The starting design is an 83-residue minibinder that lays its second and third helices against a 3-hydroxyacyl-CoA dehydrogenase C-terminal domain-containing protein from Alphaproteobacteria. All structures and outcomes here are computed, not measured.

Target sequence: MLFAQVLEAVRALEDGVLTDIREGDVGAILGWGFAPWSGGPFSWLDMIGAARAVEICDGLTAAHGARFTAPALLRDMASKGEQFYTRFAATPKAA

Starting design: SEVEALVRRYARRVAREHRDNPVAIRILKYFVRLFYAHFGEIRDELTARYPGLSPAERERIIERRRLDEARAVMARFTRFIRN

In silico complex, binder last:
């Protein structure tokens, strides 16, 4: 249900709107009100795993339409067994 | 729509207030993306909850709910971005 916001965070990273996934997680929690126990959209994706997230996307696409299409980045990470916090090693204020 | 106009006015105001802070501008752009993603979730929820409404009634309750939630989130974001 709230998965659309998580996917939009991934798309924002893909598009270059976000350049730091820690900004994405902190901004979502503190600025938006995303569930703080999750650690934010990218932390939550790492918790459930990219492969599981793609499965959820495919199910939601079938039930609710194309706005739940798994972003190419997420699908690539799923195929490689990757996590956001290792692939996009966050260096927010040091960069 | 009324909620889209509200979001644009808010985003322009915040962008003006933080124009010399590129991190804040980046976070604002991301925040606007989350608004539109959430607007889709609101439509799905209310469409499923009230399947018997006419299209006009459905659009009216969706717009009202989107406006209410947008105002609440804008208040929260305003407090956050001031840091």
């Amino acid at each position: 249900m709230l998965f659309a916001q998580v996917l939009e965070a991934v798309r924002a990273l893909e598009d270059g709107v976000l350049t730091d996934i820690r900004e994405g997680d902190v901004g979502a929690i503190l600025g938006w009100g995303f569930a703080p126990w999750s650690g934010g959209p990218f932390s939550w994706l790492d918790m459930i795993g990219a492969a599981r997230a793609v499965e959820i996307c495919d199910g939601l696409t079938a039930a609710h339409g194309a706005r739940f299409t798994a972003p190419a980045l997420l699908r690539d990470m799923a195929s490689k067994g990757e996590q956001f916090y290792t692939r996009f090693a966050a260096t927010p204020k040091a960069a | 729509s009324e909620v889209e106009a509200l979001v644009r006015r808010y985003a322009r105001r915040v962008a003006r207030e933080h124009r010399d802070n590129p991190v804040a501008i980046r976070i604002l752009k991301y925040f606007v993306r989350l608004f539109y993603a959430h607007f889709g979730e609101i439509r799905d929820e209310l469409t499923a909850r009230y399947p018997g409404l006419s299209p006009a009634e459905r659009e009216r309750i969706i717009e009202r709910r989107r406006l209410d939630e947008a105002r609440a989130v804008m208040a929260r974001f305003t407090r956050f971005i001031r840091n």

Helix 2 of the binder supplies most of the interface, running from Arg26 to Asp44. Helix 3 covers the target's Leu30 and Gly31, and side chains from both helices gather around the target's Trp32. Each step makes one mutation in the incumbent, the best binder design so far, and is compared with it.

## Step 1: Position 80

What happens with glutamine in place of Phe80?

Prediction: The mutation is computed to be unfavorable. From helix 3, phenylalanine covers the target's Gly27, Leu30 and Gly31, whereas glutamine keeps only Leu30. Glycines leave the backbone exposed, and a flat ring probably suits that surface better than a polar amide. Phe80 stays.

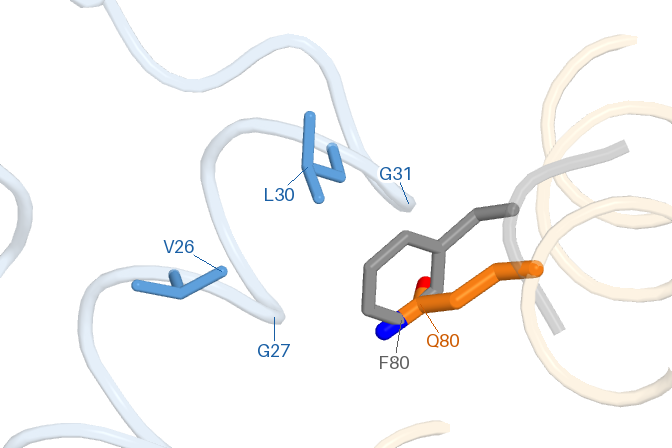
Glutamine (orange) in place of Phe80 (gray), with the target's Gly27, Leu30 and Gly31 in blue. Dashes in these pictures mark polar contacts in a single prediction; a bond that most other predictions lack is treated as absent in the text.

## Step 2: Position 40

Does glutamate in place of Gly40 matter?

Prediction: It is computed to be neutral, and the incumbent stands. This helix 2 glycine only grazes the target's Arg67, and glutamate finds no lasting partner. A nearby opposite charge does not guarantee a salt bridge.

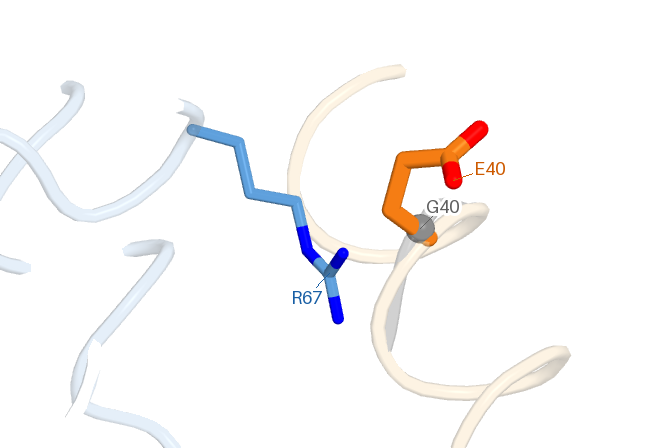
Glutamate in place of Gly40, with the target's Arg67.

## Step 3: Position 30

How does asparagine fare in place of Tyr30?

Prediction: This is computed to be strongly unfavorable. Tyrosine reaches from helix 2 to the target's Ala9, Leu18 and Gly24, and hydrogen-bonds to the Gly24 backbone. The variant cannot be reliably placed on the target, which suggests that a small polar side chain leaves an important nonpolar patch unfilled. The mutation is dropped.

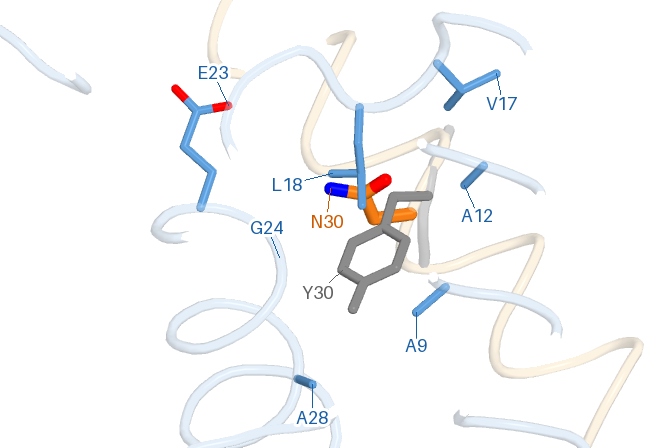
Asparagine in place of Tyr30, overlaid on the incumbent's pose, with the target's Ala9, Leu18 and Gly24.

## Step 4: Position 33

What about asparagine in place of Arg33?

Prediction: The change is computed to be unfavorable, so Arg33 remains. Midway along helix 2, arginine forms salt bridges with the target's Glu8 and Asp15 and rests against Ala12. Asparagine hardly reaches Glu8, and seems to lack both the length and the charge for this acidic patch.

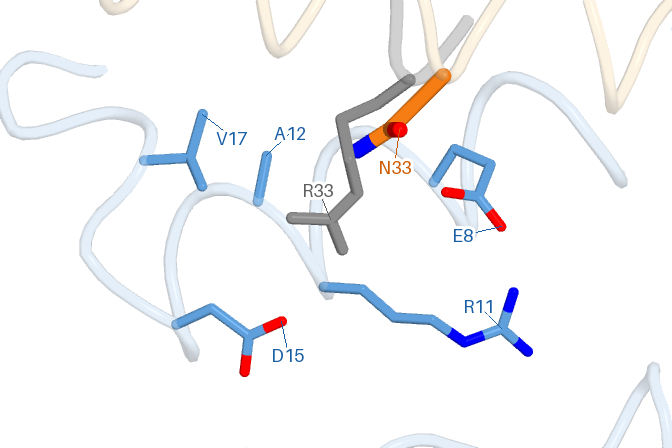
Asparagine in place of Arg33, with the target's Glu8, Ala12 and Asp15.

## Step 5: Position 34

What follows from tyrosine in place of Leu34?

Prediction: Tyrosine is computed to be unfavorable. Both residues touch the target's Gln5 and Trp32, but the neighbors shift. The binder's Tyr30 and Phe77 gain contact with Trp32, while its Phe35 loses that contact and its His38 loses a hydrogen bond to Gln5. The larger ring may crowd this cluster, and leucine is kept.

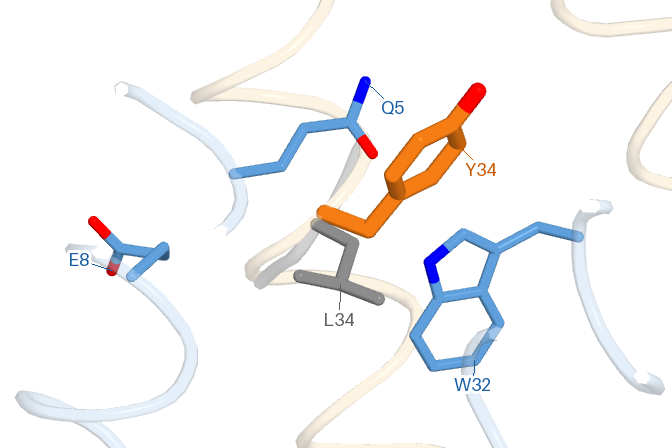
Tyrosine in place of Leu34, with the target's Gln5 and Trp32.

## Step 6: Position 44

How does the design respond to serine in place of Asp44?

Prediction: The computed outcome is essentially unchanged, and Asp44 stays. Its salt bridge to the target's Arg67 gives way to a glancing contact. That pairing apparently adds little, perhaps because water competes for charges at the edge of an interface.

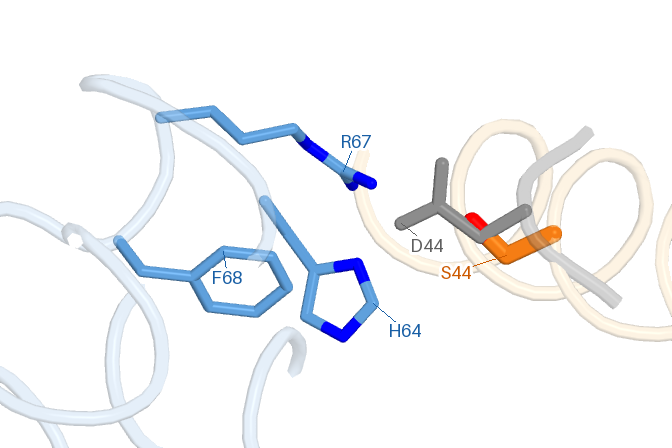
Serine in place of Asp44, with the target's His64, Arg67 and Phe68.

## Step 7: Position 26

What does glutamate do in place of Arg26?

Prediction: The charge reversal is computed to be unfavorable. Arginine hydrogen-bonds to the target's Thr19 and forms a salt bridge with Glu23. Glutamate still bonds to Thr19 and trades contact with Val17 for Leu18, but it brings a negative charge close to Glu23. Replacing attraction with repulsion is the likely cost, and arginine is retained.

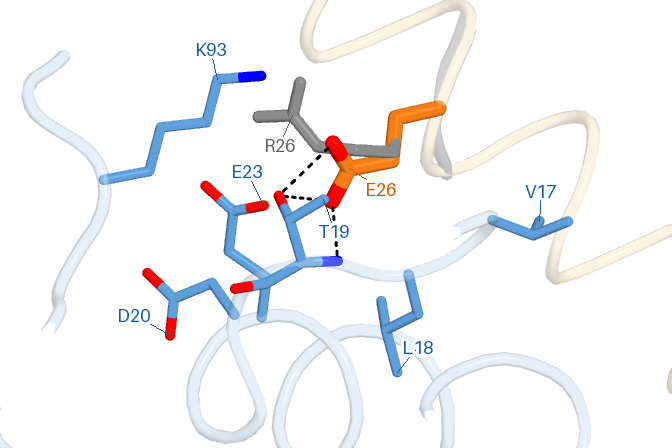
Glutamate in place of Arg26, with the target's Thr19 and Glu23.

## Step 8: Position 76

How does lysine in place of Arg76 compare?

Prediction: It is computed to be about even, leaving the incumbent as it is. From helix 3, arginine lies along the target's Leu30 through Gly33 and hydrogen-bonds to the Leu30 backbone. Lysine touches only Gly31 and Gly33, while the binder's Glu41 gains a hydrogen bond to the target's Leu2 backbone. Keeping the positive charge may be enough here.

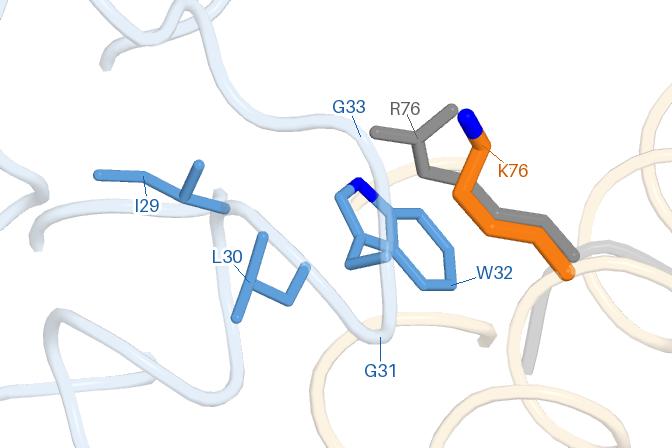
Lysine in place of Arg76, with the target's Leu30, Gly31 and Gly33.

## Step 9: Position 41

What comes of aspartate in place of Glu41?

Prediction: The mutation is computed to be favorable. Glutamate contacts the target's Leu2 and hydrogen-bonds to Gln5 and the Ala4 backbone. Aspartate, one carbon shorter, instead forms a salt bridge with the target's Arg67, which also gains a hydrogen bond to the backbone of the binder's Ala37. The shorter acid seems better placed to hold this loop arginine. Asp41 is carried forward.

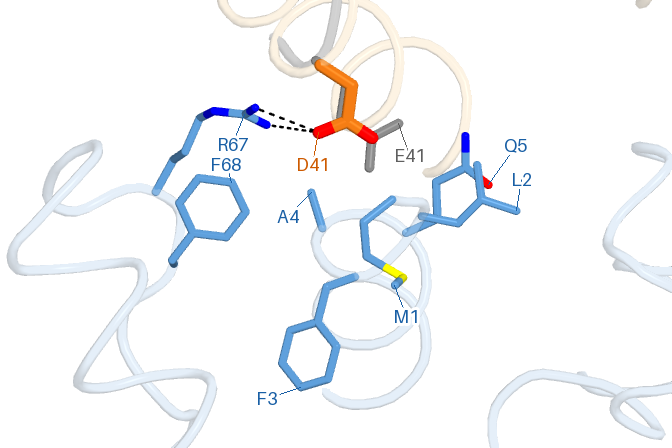
Aspartate in place of Glu41, with the target's Ala4, Gln5 and Arg67.

## Step 10: Position 30

What happens with aspartate in place of Tyr30?

Prediction: Aspartate is computed to be highly unfavorable and is discarded. No trustworthy arrangement of the complex emerges, so its contacts are unknown. Removing the ring and setting a charge against the target's nonpolar Ala9 and Leu18 would plausibly be costly.

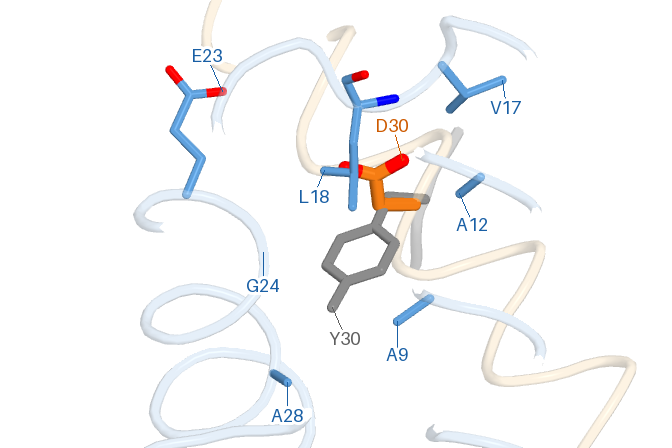
Aspartate in place of Tyr30, overlaid on the incumbent's pose, with the target's Ala9, Leu18 and Gly24.

## Step 11: Position 76

How does methionine fare in place of Arg76?

Prediction: It is computed to be unfavorable, and Arg76 stays. Methionine lies along the target's Leu30 through Gly33 but cannot donate arginine's hydrogen bonds to the Ile29 and Leu30 backbone. The binder's Ala37 also loses its bond to the target's Arg67. Since lysine is tolerated without bonding to Ile29 or Leu30, a positive charge near their carbonyls may be what counts.

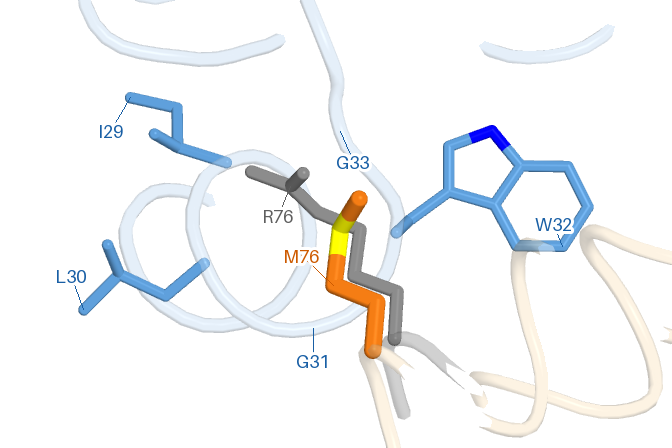
Methionine in place of Arg76, with the target's Ile29 through Gly33.

## Step 12: Position 41

What about tyrosine in place of Asp41?

Prediction: This change is computed to be unfavorable. Tyrosine leans on the target's Leu2 and gives up the salt bridge to Arg67. The binder's Ala37 and His38 lose hydrogen bonds, and new ones from the backbone of its Leu34 and Phe77 apparently do not compensate. Asp41 remains.

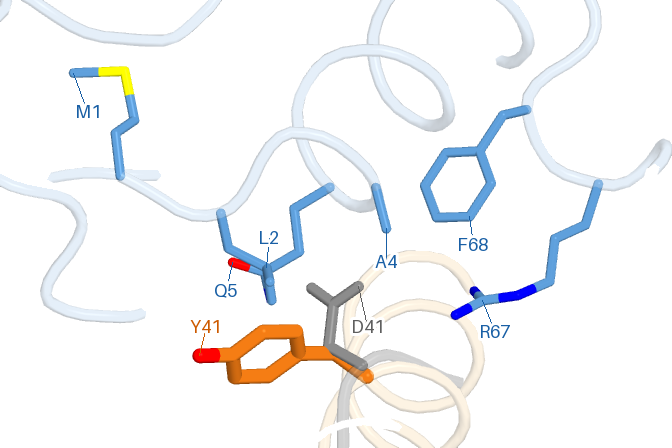
Tyrosine in place of Asp41, with the target's Leu2 and Arg67.

## Step 13: Position 31

What is the effect of tyrosine in place of Phe31?

Prediction: The added hydroxyl is computed to be unfavorable, so Phe31 is kept. Phenylalanine simply rests against the target's Trp32, whereas tyrosine hydrogen-bonds to the backbone of Gly27, Gly31 and Trp32. Meanwhile the binder's Arg76 loses its bonds to the target backbone, and its Phe77 leaves Gly31. The new bonds may come at the expense of the fit of helix 3.

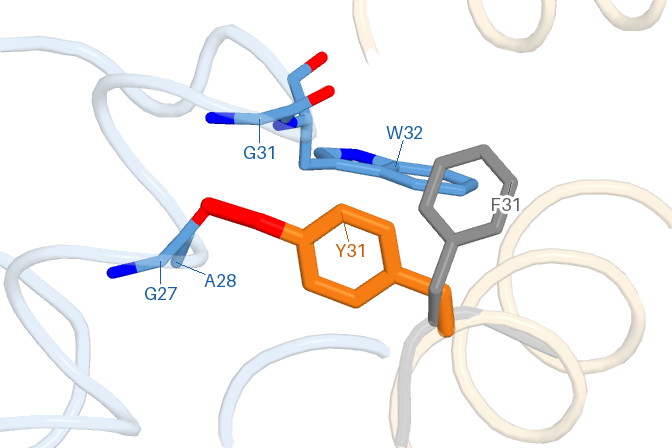
Tyrosine in place of Phe31, with the target's Gly27, Gly31 and Trp32.

## Step 14: Position 29

Does methionine in place of Lys29 matter?

Prediction: It is computed to be strongly unfavorable. Lysine only brushes the target's Val17. Methionine settles against it, and the binder's Arg26 loses its close packing with the target's Val17 and Thr19. These modest shifts do not explain so large an effect. Lys29 stays.

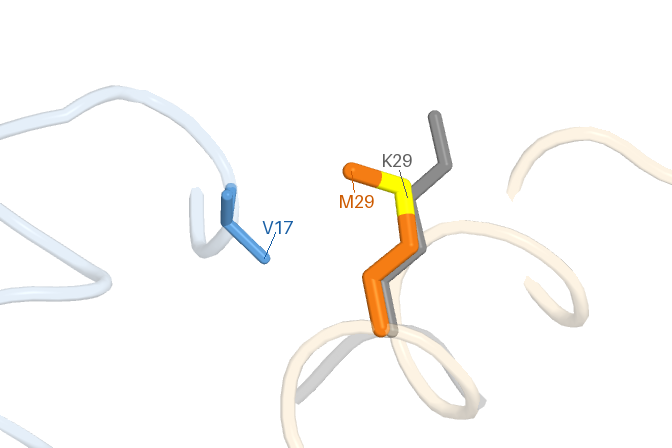
Methionine in place of Lys29, with the target's Val17.

## Step 15: Position 38

How does asparagine in place of His38 compare?

Prediction: The two are computed to be roughly equivalent, and His38 remains. Each hydrogen-bonds to the target's Gln5 and touches Trp32, so an amide seems able to do the job of the histidine ring.

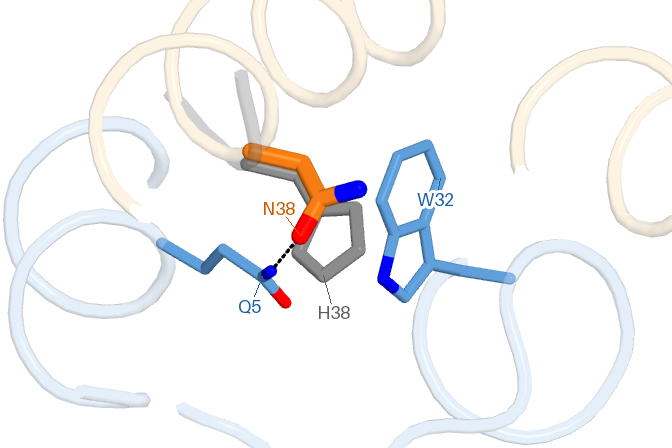
Asparagine in place of His38, with the target's Gln5 and Trp32.

## Step 16: Position 35

What does leucine do in place of Phe35?

Prediction: Leucine is computed to be strongly favorable and joins Asp41 in the incumbent. Both side chains contact the target's Trp32. The binder's Leu34 now reaches the target's Ala28, while His38 of the binder loses its hydrogen bond to Gln5. A smaller nonpolar residue may let helix 2 settle better, though the contacts do not account for the size of the gain.

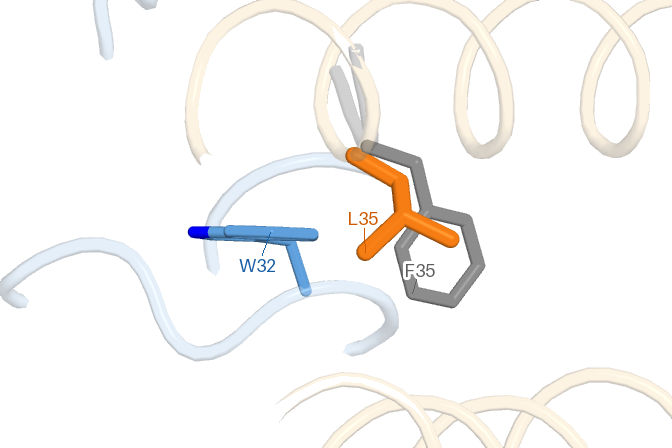
Leucine in place of Phe35, with the target's Trp32.

## Step 17: Position 30

What follows from phenylalanine in place of Tyr30?

Prediction: The mutation is computed to be favorable and is kept. The hydrogen bond to the target's Gly24 backbone disappears, but the ring holds its contacts with Ala9, Ala12, Leu18 and Gly24 and adds Ala28. Together with the asparagine and aspartate results, this suggests that the site rewards a nonpolar ring and has no need of the hydroxyl.

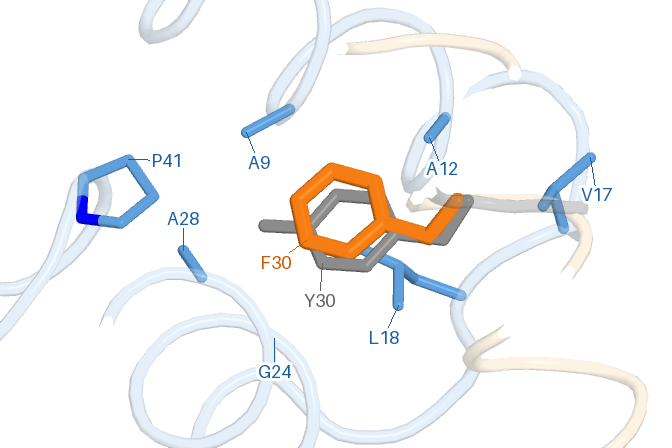
Phenylalanine in place of Tyr30, with the target's Ala9, Leu18, Gly24 and Ala28.

## The best design

The best design overall carries aspartate in place of Glu41, leucine in place of Phe35 and phenylalanine in place of Tyr30. It is computed to be far more favorable than the start, with a confidently predicted interface.

Final sequence: SEVEALVRRYARRVAREHRDNPVAIRILKFFVRLLYAHFGDIRDELTARYPGLSPAERERIIERRRLDEARAVMARFTRFIRN

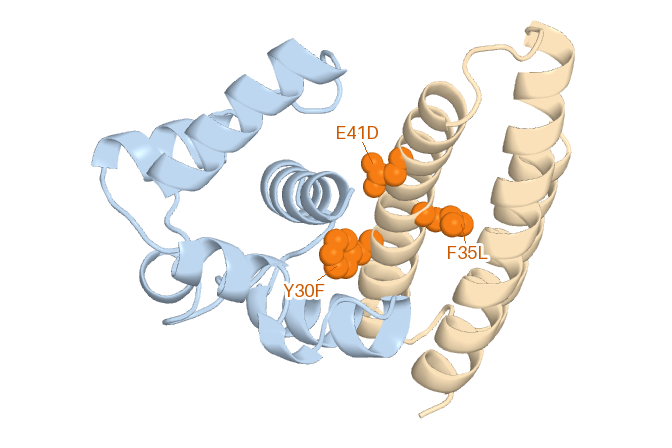
The final complex, with the target pale blue, the binder pale orange and the binder's Phe30, Leu35 and Asp41 side chains as orange spheres.

## What this target wants

The predictions favor a nonpolar center. The binder's Phe30 fills the patch around the target's Ala9 and Leu18, its Phe31, Leu34 and Leu35 surround the target's Trp32, and its Phe80 covers the target's Gly27 and Gly31.

Around that center, they favor well-placed charges: arginine at binder position 26 for the target's Glu23, arginine at 33 for Glu8 and Asp15, aspartate at 41 for Arg67, and arginine or lysine at 76. Binder positions 38, 40 and 44 each tolerate the one substitution tried.

In the binder, the predictions weigh most heavily against a small polar or acidic residue at 30 and methionine in place of Lys29. They also disfavor tyrosine at 31, 34 or 41, glutamine at 80, and losing the positive charge at 26, 33 or 76.